Side-chain replacements in a minibinder for an Erwinia type III secretion regulator

The target is a type III secretion system transcriptional regulator from Erwinia.

Target sequence: MGDFFYQKKRCCSKKIFFSNSSRKKVEPAVVVSQNGIVDLKNSLLFARPMSSASFMALTLKNSGDEVIINQSSLLASVDTVRIKVTGDWYFEKLTMPQVAILISFLDYQINPCRIIHSKTNNYCDKSIIMQTERFYISSVNNNKRCLIGLLIGSRIMPLDSGIENFFAFMRKIENYWISHFLLSYLLNEDKESASSKLYNASKSYGVSESYFRKLCHNTFTKGPKKQLCIWRASHSVLQLIDNDSSIATIAGNNGYASSSHFSSEIKSIFGIRPREFKDLQGCFYE

Starting minibinder: MSEEEKEEKDKETFIAILGLFGAIFERNYKRAVEARGGNPDLTEEEIKEIKILSLRDIIKVLKKLPKEIRSPVFDDALDIFEEILEDME

Predicted starting complex, target first:
Amino acid sequence: MGDFFYQKKRCCSKKIFFSNSSRKKVEPAVVVSQNGIVDLKNSLLFARPMSSASFMALTLKNSGDEVIINQSSLLASVDTVRIKVTGDWYFEKLTMPQVAILISFLDYQINPCRIIHSKTNNYCDKSIIMQTERFYISSVNNNKRCLIGLLIGSRIMPLDSGIENFFAFMRKIENYWISHFLLSYLLNEDKESASSKLYNASKSYGVSESYFRKLCHNTFTKGPKKQLCIWRASHSVLQLIDNDSSIATIAGNNGYASSSHFSSEIKSIFGIRPREFKDLQGCFYE
Amino acid sequence: MSEEEKEEKDKETFIAILGLFGAIFERNYKRAVEARGGNPDLTEEEIKEIKILSLRDIIKVLKKLPKEIRSPVFDDALDIFEEILEDME
């Protein structure tokens, strides 16, 4: 059982949404009522207060200072931090590897000009509540419902300095650089095998392949080869939408052993067949 | 399929959907650079147009996927993406 976050407390609000239809890996939003405890380790917590009486308190290990949070916030910690929760809160939690993959993807794929906001003075930014090399808290101005929408939206239309500073924090995490580096290799060397791409990436990153493989396993549960295959499937699907070439040609160009193998993998991942993606070809240009 | 296998498959699908969004952005960026004779120095307005076009394509892809494949997170994100698109136009 891979539990990233465990909450025992029941929600007492009569309007709180519960989803029991999930086969999803994303941990459900949890409303914590009164006197709850949240342990945050190697994780991101997005927290939104559900009432004016809601607050969180945590004690900093090194200084003993207490930090009180009563607004929408992003909290990230490499080390374990215990948070005392009062009132009703909406939570979303991701592991640090999951966040690093997401952030590196958003930086590399959605910001093609790689615009750098390096001249902002973080100490002058009122959104940052606390930051160290291993711990981060900022407030966010959030009228949005979910974390993924907040993160993707901020890359499309930068609305919140708290999100920009969070991205800056995440760029210091090694999981981010491993993911960003693998993405760059996948996109630049389309015809190489996953094994060849891994070897070349380790050489360019500047470490032995065995050490690079260990770093990748800390970031990706099933290892870097599986991750590269998932990204390849995504790239191949876009080609199905954009390209007049046959499904067999697209499968061959992307290193699939056969069109049958390609079709099986795409349906397994996306729930629809390659031909159904080809049906989108006209829709993108309208 | 065991619960652990289902959870792992859901993670793969989630990452794959994000990967497709990125491929859409990259494709539109490359097309914009090609339209300028290979010049990668895009203006802020050209970058904004890439974002609008890509967001439209992302919305169309999300709507094509079966509900079993979309998590509630992507349903919520779809609403946000449509709001952002409306604001940018």

Every structure here is predicted, and every binding outcome is inferred from those structures rather than measured.

1. Would a binder carrying Leu18→Tyr + Leu20→Asp outcompete its parent, the starting design? No, it is predicted to lose by a wide margin. Both replacements sit in helix 1. Leu18 lies against target Leu102, Phe105 and Ile152, whereas tyrosine meets Leu106 and Ile152. Leu20 covers target Val237 and Leu238, but aspartate keeps only Val237. The binder shifts and loses its salt bridge to target Lys226. Putting a charge against hydrophobic side chains is a likely cost, though the tyrosine may share the blame.

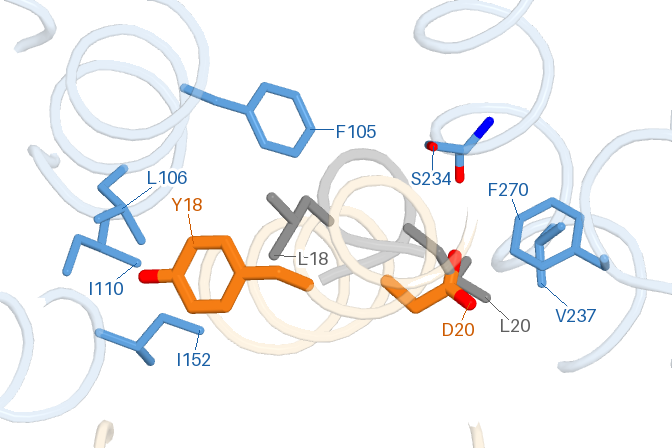
Leu18→Tyr + Leu20→Asp, with old side chains in gray, new ones in orange, and target residues including Phe105, Ile152 and Val237 in blue. Throughout, dashed lines are the polar contacts of just the one model drawn; only those that persist from model to model count as bonds in the text.

2. Would Glu12→Asp + Ile15→Gly hurt how the binder sticks? No, the prediction shows no real effect. In helix 1, the shorter acid still forms a salt bridge with target Lys226 and rests on Ile230. Glycine gives up most of Ile15's contact with target Ile230, suggesting that this contact contributes little here. The parent stays.

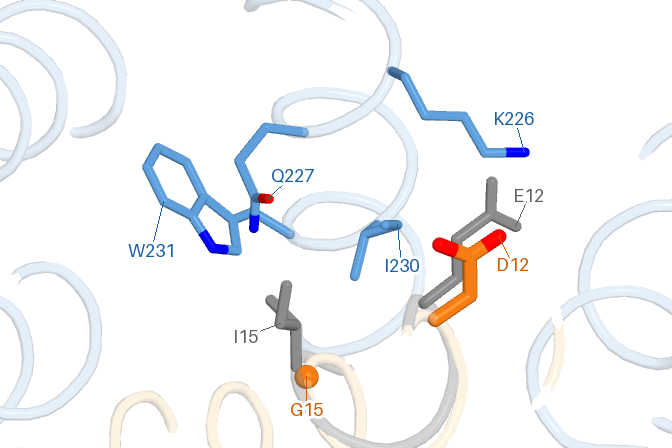
Glu12→Asp + Ile15→Gly beside target Lys226, Gln227, Ile230 and Trp231.

3. Does the Phe25→His + Lys64→His variant bind less or more avidly than the parent? About equally, as modelled. In helix 1, His25 keeps target Ile110 and trades Ile156 for the polar Gln109. In helix 2, His64 retains target Leu280 but leaves Glu276. The binder resettles, bringing its Ala23 against target His235, so gains may offset losses. Neither replacement is kept.

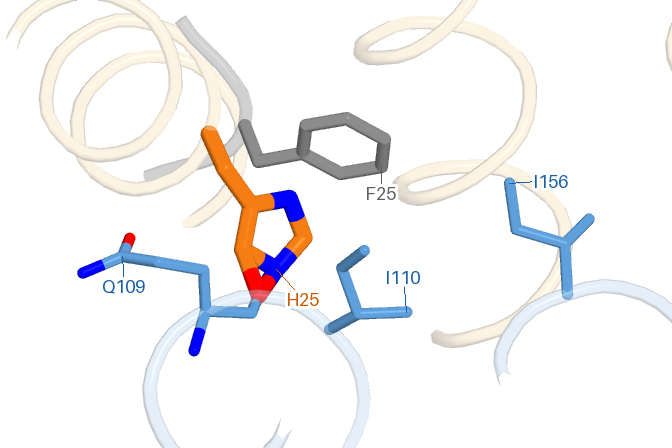
Phe25→His with target Gln109, Ile110 and Ile156.

4. Is Leu18→Ser + Gly22→Glu predicted to improve on the parent? No, they are roughly equal. The small serine loses target Leu102 and Phe105 while holding Ile152. One helical turn along, Gly22 only grazes target Gln109, but glutamate reaches across both Leu106 and Gln109 as the binder shifts. The longer side chain may compensate for the shorter one. The parent is unchanged.

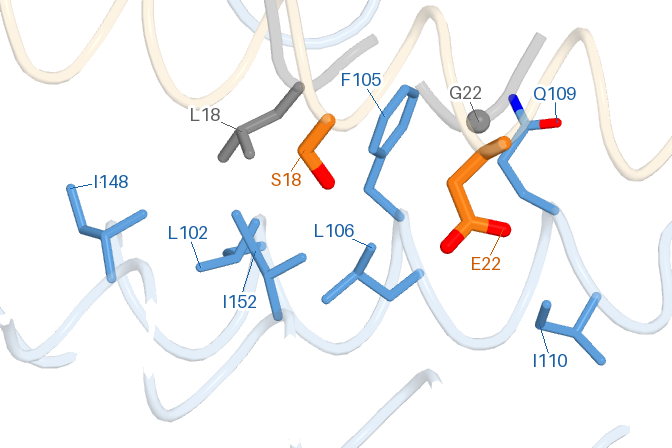
Leu18→Ser + Gly22→Glu among target Leu102, Phe105, Leu106, Gln109 and Ile152.

5. Would the Glu12→Trp + Phe74→Tyr variant outcompete the parent for the target? Yes, it is predicted to. Trp12 gives up the salt bridge with target Lys226 and instead lies against that residue and Ile230. A broad ring suits both isoleucine and the hydrocarbon stem of lysine. In helix 3, Phe74 has no lasting target contact, while tyrosine, with its added hydroxyl, hydrogen-bonds to the backbone of target Phe270. Either replacement could explain the gain, and the binder also repositions. This variant becomes the parent.

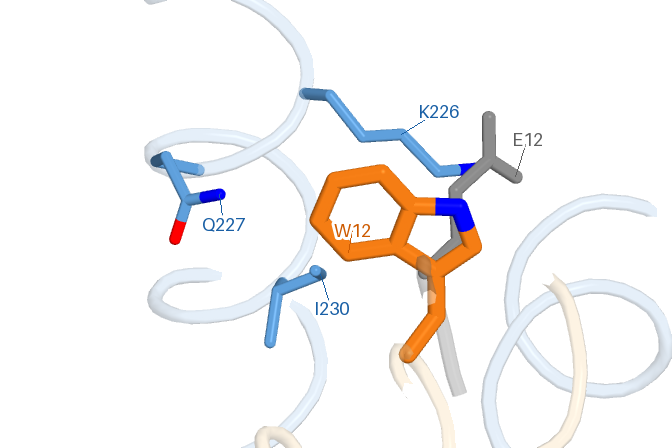
Glu12→Trp next to target Lys226, Gln227 and Ile230.

6. Would Asp57→Phe + Asp76→Tyr weaken the binder's hold? No, little change is expected. In helix 2, Phe57 keeps aspartate's contact with target Phe284 and adds Ile241. In helix 3, Tyr76 meets target Cys146, giving up a salt bridge with Arg10 and contact with Cys12. The added hydrophobic contact may only repay the lost charge pair, and the variant is set aside.

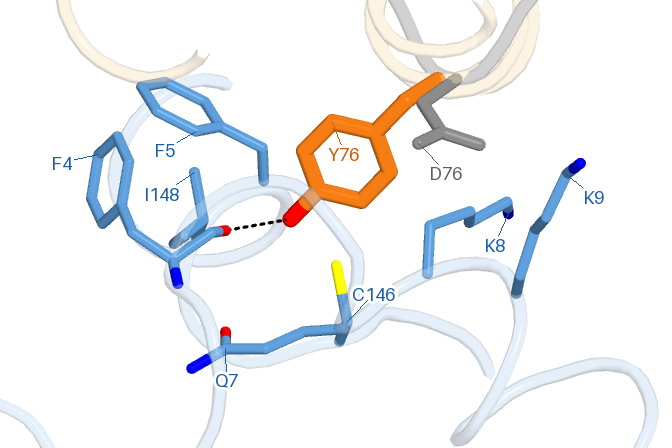
Asp76→Tyr with target residues including Phe4, Phe5, Cys146 and Ile148.

7. With Asp57→Gly + Glu83→Ile, is binding less or more avid than the parent's? It is computed to be about the same. Glycine nearly abandons Asp57's contact with target Phe284. In helix 3, Glu83 only brushes target Lys9 and Arg145, and isoleucine merely skims Arg145. Together with the previous step, this suggests that binder position 57 is undemanding. The parent stands.

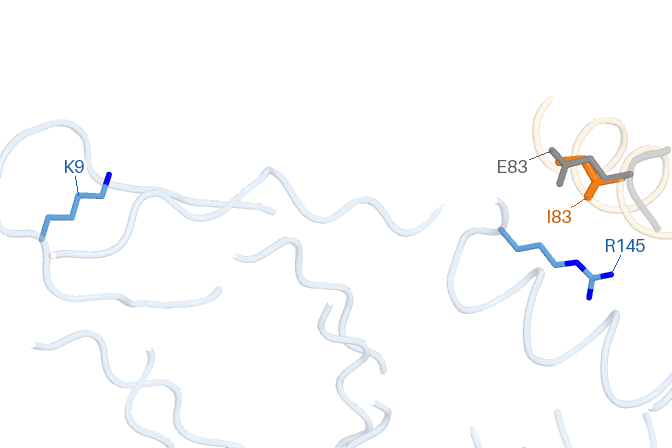
Glu83→Ile near target Lys9 and Arg145.

8. Is Tyr74→Ile + Glu83→Asp expected to be an improvement? No, it comes out level and is not kept. Isoleucine cannot make tyrosine's hydrogen bond to the backbone of target Phe270, and only grazes Phe270 and Ile272. Asp83 turns a glancing contact with target Arg145 into a salt bridge. Either these changes cancel or neither matters much, so Tyr74's own worth remains unsettled.

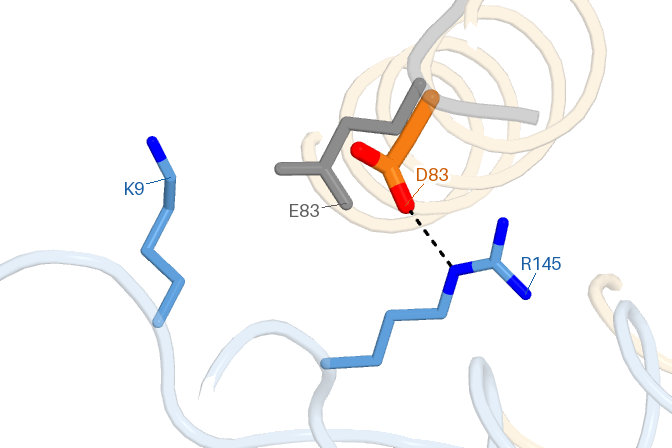
Glu83→Asp with target Lys9 and Arg145.

9. Would Phe21→Tyr + Ile84→Trp beat the parent to the target? No, it is predicted to lose. In helix 1, Phe21 touches target Ile110 and Ile156, but tyrosine keeps only Ile110. Binder Lys51 also loses its packing and backbone hydrogen bond with target Ile156. In helix 3, Trp84 meets the same target residues as isoleucine: Ile152, Gly153 and Ile156. This hydrophobic patch may resist the added hydroxyl, the extra bulk or both. The pair is dropped.

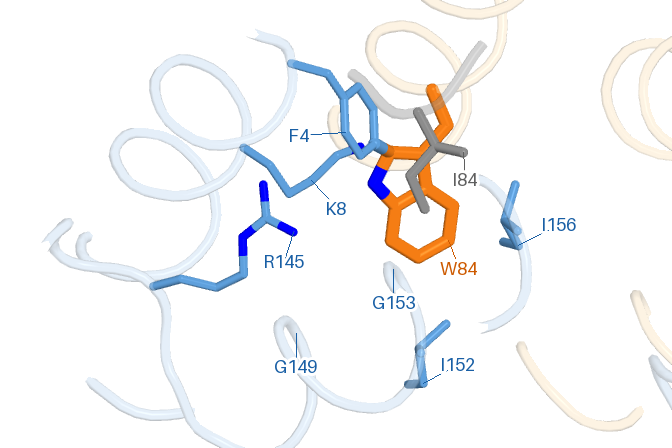
Ile84→Trp with target residues including Gly149, Ile152, Gly153 and Ile156.

10. Would Glu7→Ile + Asp76→Trp hurt binding? No, the models show no real effect. Position 7, early in helix 1, scarcely reaches the target with either side chain. Trp76 exchanges the salt bridge to target Arg10 for contact with Lys14, Ile16 and Ile148. As in step 6, a pair that puts a ring here brings no net gain, and the parent remains.

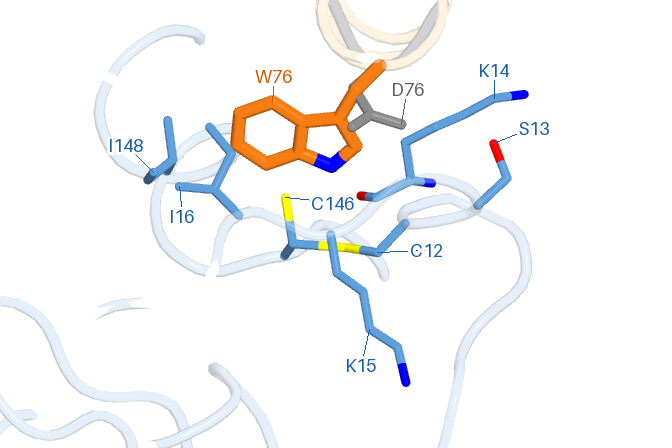
Asp76→Trp among target residues including Lys14, Ile16 and Ile148.

11. Does the Lys11→Trp + Ile15→Leu variant bind less or more avidly than the parent? More avidly, by prediction. In the parent, Lys11 leans on target Ile16 and Phe17, and Ile15 on that same Phe17. Now Trp11 rests on target Gln98 and Leu15 on target Ile101. These neighbors on one face of helix 1 may fit that helical stretch of the target better, though their contributions cannot be separated. Binder Glu26 also gains a hydrogen bond to target Gln109. Both replacements enter the parent.

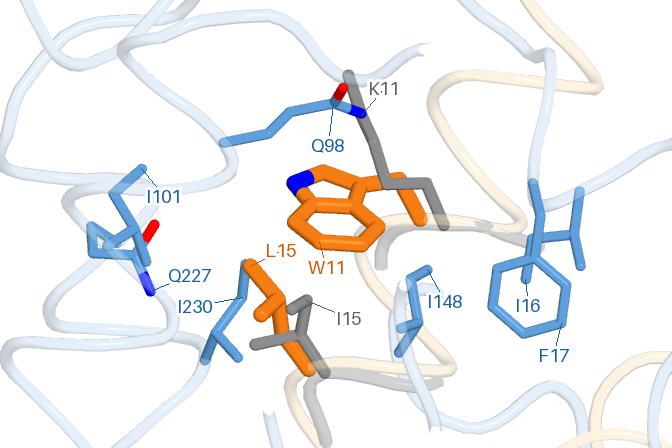
Lys11→Trp + Ile15→Leu with target residues including Ile16, Phe17, Gln98 and Ile101.

12. Is Leu15→Lys + Leu20→Glu predicted to improve on this parent? No, it is a large predicted setback and is discarded. Lys15 keeps target Ile101 and adds Phe105, bringing a charge to a hydrophobic surface. Glu20 leaves target Val237, touches Leu238 and Gln239, and sits near the like-charged Asp242. The binder moves, and its Thr13 loses a hydrogen bond to the backbone of target Ile269. Read with step 1, this suggests that acids suit position 20 poorly, although neither step isolates that change.

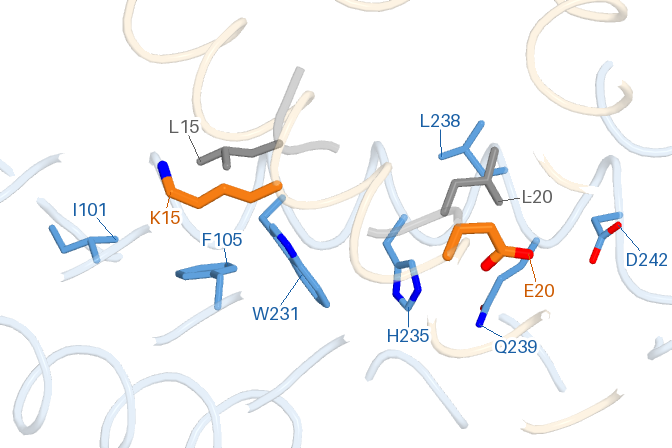
Leu15→Lys + Leu20→Glu with target residues including Ile101, Phe105, Leu238 and Asp242.

13. Would the Ala23→Gly + Lys60→Leu variant outcompete the parent? Plausibly not, as the predictions look evenly matched. Removing Ala23's methyl group from helix 1 loses most of its packing against target His235 and Leu238. In helix 2, Leu60 rests on target Cys283 in place of lysine's hydrogen bond to that backbone. A new salt bridge from binder Glu26 to target Arg114 may help cover the losses. The parent stays.

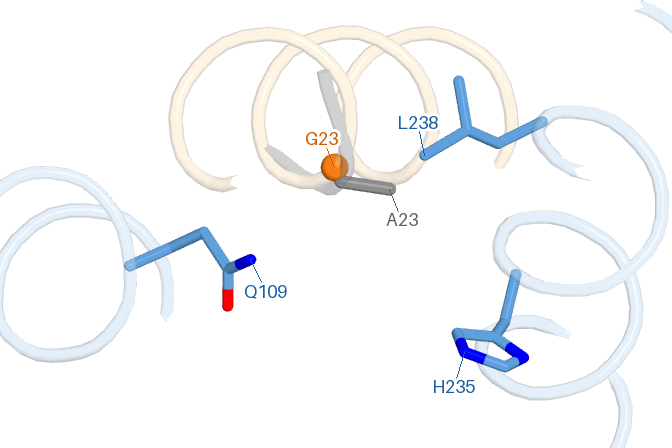
Ala23→Gly beside target Gln109, His235 and Leu238.

14. Would Leu15→Met + Ser71→Pro loosen the binder's grip? No, predicted binding hardly changes. The flexible methionine only skims target Ile101, Leu102 and Ile230, where leucine sits against Ile101. In the loop before helix 3, proline reaches target Gly271, while serine has no steady partner. A small loss and a small gain may balance, and neither replacement is retained.

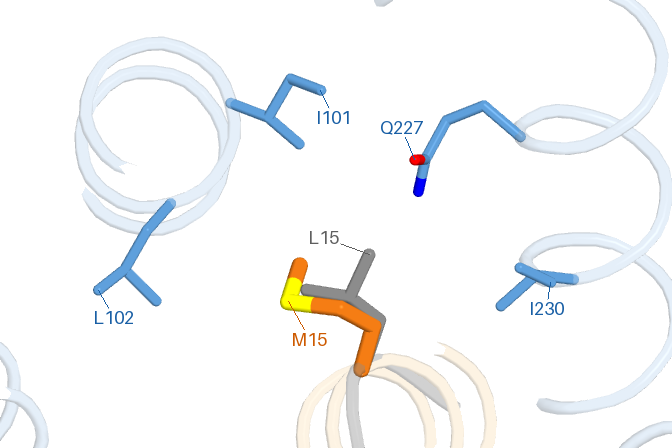
Leu15→Met among target Ile101, Leu102, Gln227 and Ile230.

15. Does Glu44→Lys + Glu83→Gln make binding less or more avid? Neither, according to the models. In helix 2, Glu44 has only a faint contact with target Arg114, and lysine has no stable contact. Gln83 stays at the fringe of target Lys144 and Arg145, as glutamate does. These charges probably sit too loosely against the target to matter much. The parent is unchanged.

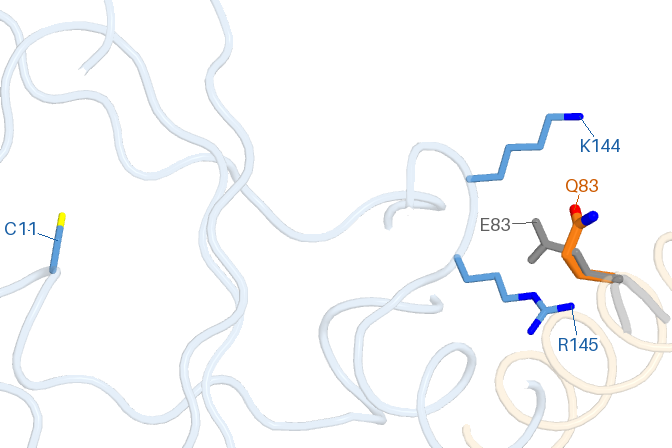
Glu83→Gln near target Cys11, Lys144 and Arg145.

16. Is Lys64→Arg + Asp87→Ser a predicted improvement on the parent? No, it is roughly equal. Arg64 preserves the salt bridge to target Glu286 and contact with Cys283, but loses Leu280. At the end of helix 3, Ser87 replaces salt bridges to target Lys144 and Arg145 with a hydrogen bond to Arg145. Binder Glu83 now pairs with that arginine, perhaps filling in. The variant is not carried forward.

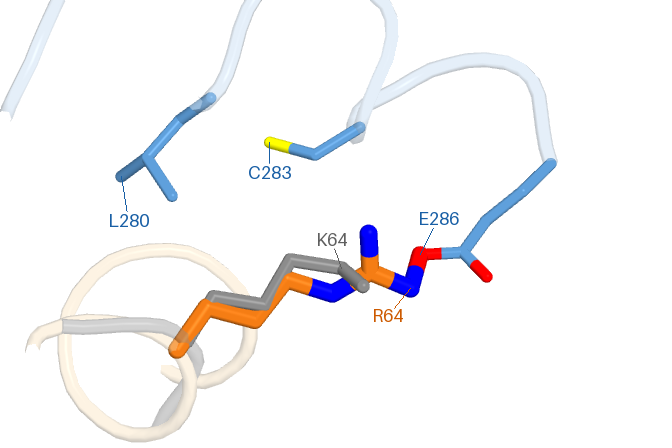
Lys64→Arg with target Leu280, Cys283 and Glu286.

17. Would Phe25→Thr + Lys48→Val outcompete the parent? Probably not, since they are modelled as evenly matched. The smaller Thr25 keeps target Ile110 but loses Pro112. In helix 2, valine finds target Met157, where Lys48 has no consistent contact. One hydrophobic contact may substitute for another, and the parent stands.

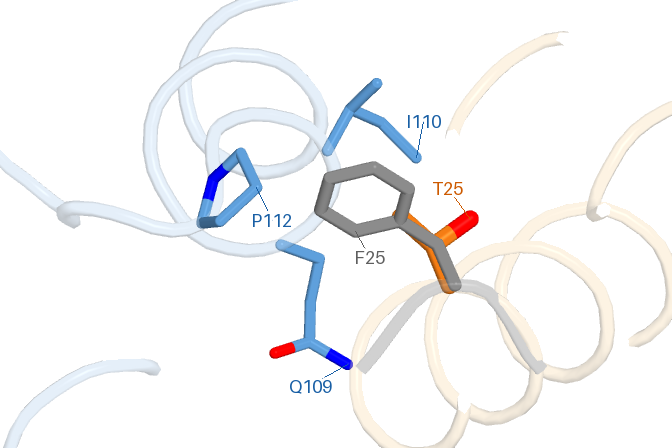
Phe25→Thr beside target Gln109, Ile110 and Pro112.

The best design overall carries Lys11→Trp + Glu12→Trp + Ile15→Leu + Phe74→Tyr, from steps 5 and 11. It is predicted to bind far better than the start, with a confidently modelled interface.

Final sequence: MSEEEKEEKDWWTFLAILGLFGAIFERNYKRAVEARGGNPDLTEEEIKEIKILSLRDIIKVLKKLPKEIRSPVYDDALDIFEEILEDME

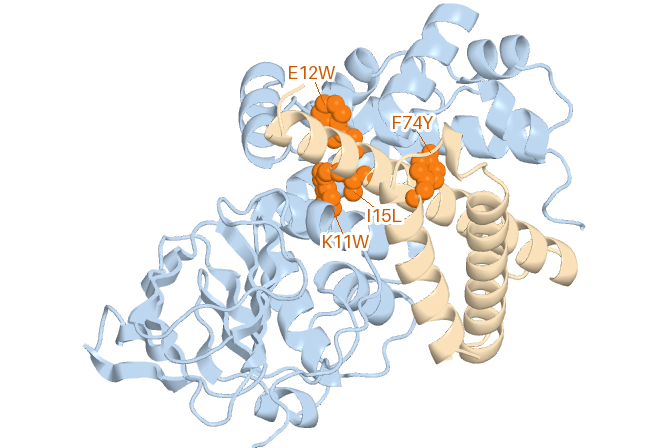
The final complex, with the target in pale blue, the binder in pale orange, and side chains that differ from the start as orange spheres.

The predictions favor a binder whose helix 1 presents a long hydrophobic surface. That means large rings at positions 11 and 12, against target Gln98 and against Lys222, Lys226 and Ile230 respectively. It also means leucine at 15 for target Ile101, leucine at 20 for target Val237 and Leu238, and phenylalanine at 21 for target Ile110 and Ile156. In helix 3, the favored design has Tyr74 bonding to the backbone of target Phe270, and Ile84 covering target Ile152, Gly153 and Ile156. Because replacements come in pairs, each individual preference is an inference.

Above all, the predictions argue against an acid at binder position 20, and they also disfavor combining Tyr21 with Trp84. Tyr18 and Lys15 remain suspect, since each appears only alongside an acid at 20. Binder positions 25, 57, 64, 76 and 83 accept varied side chains with little predicted gain or loss.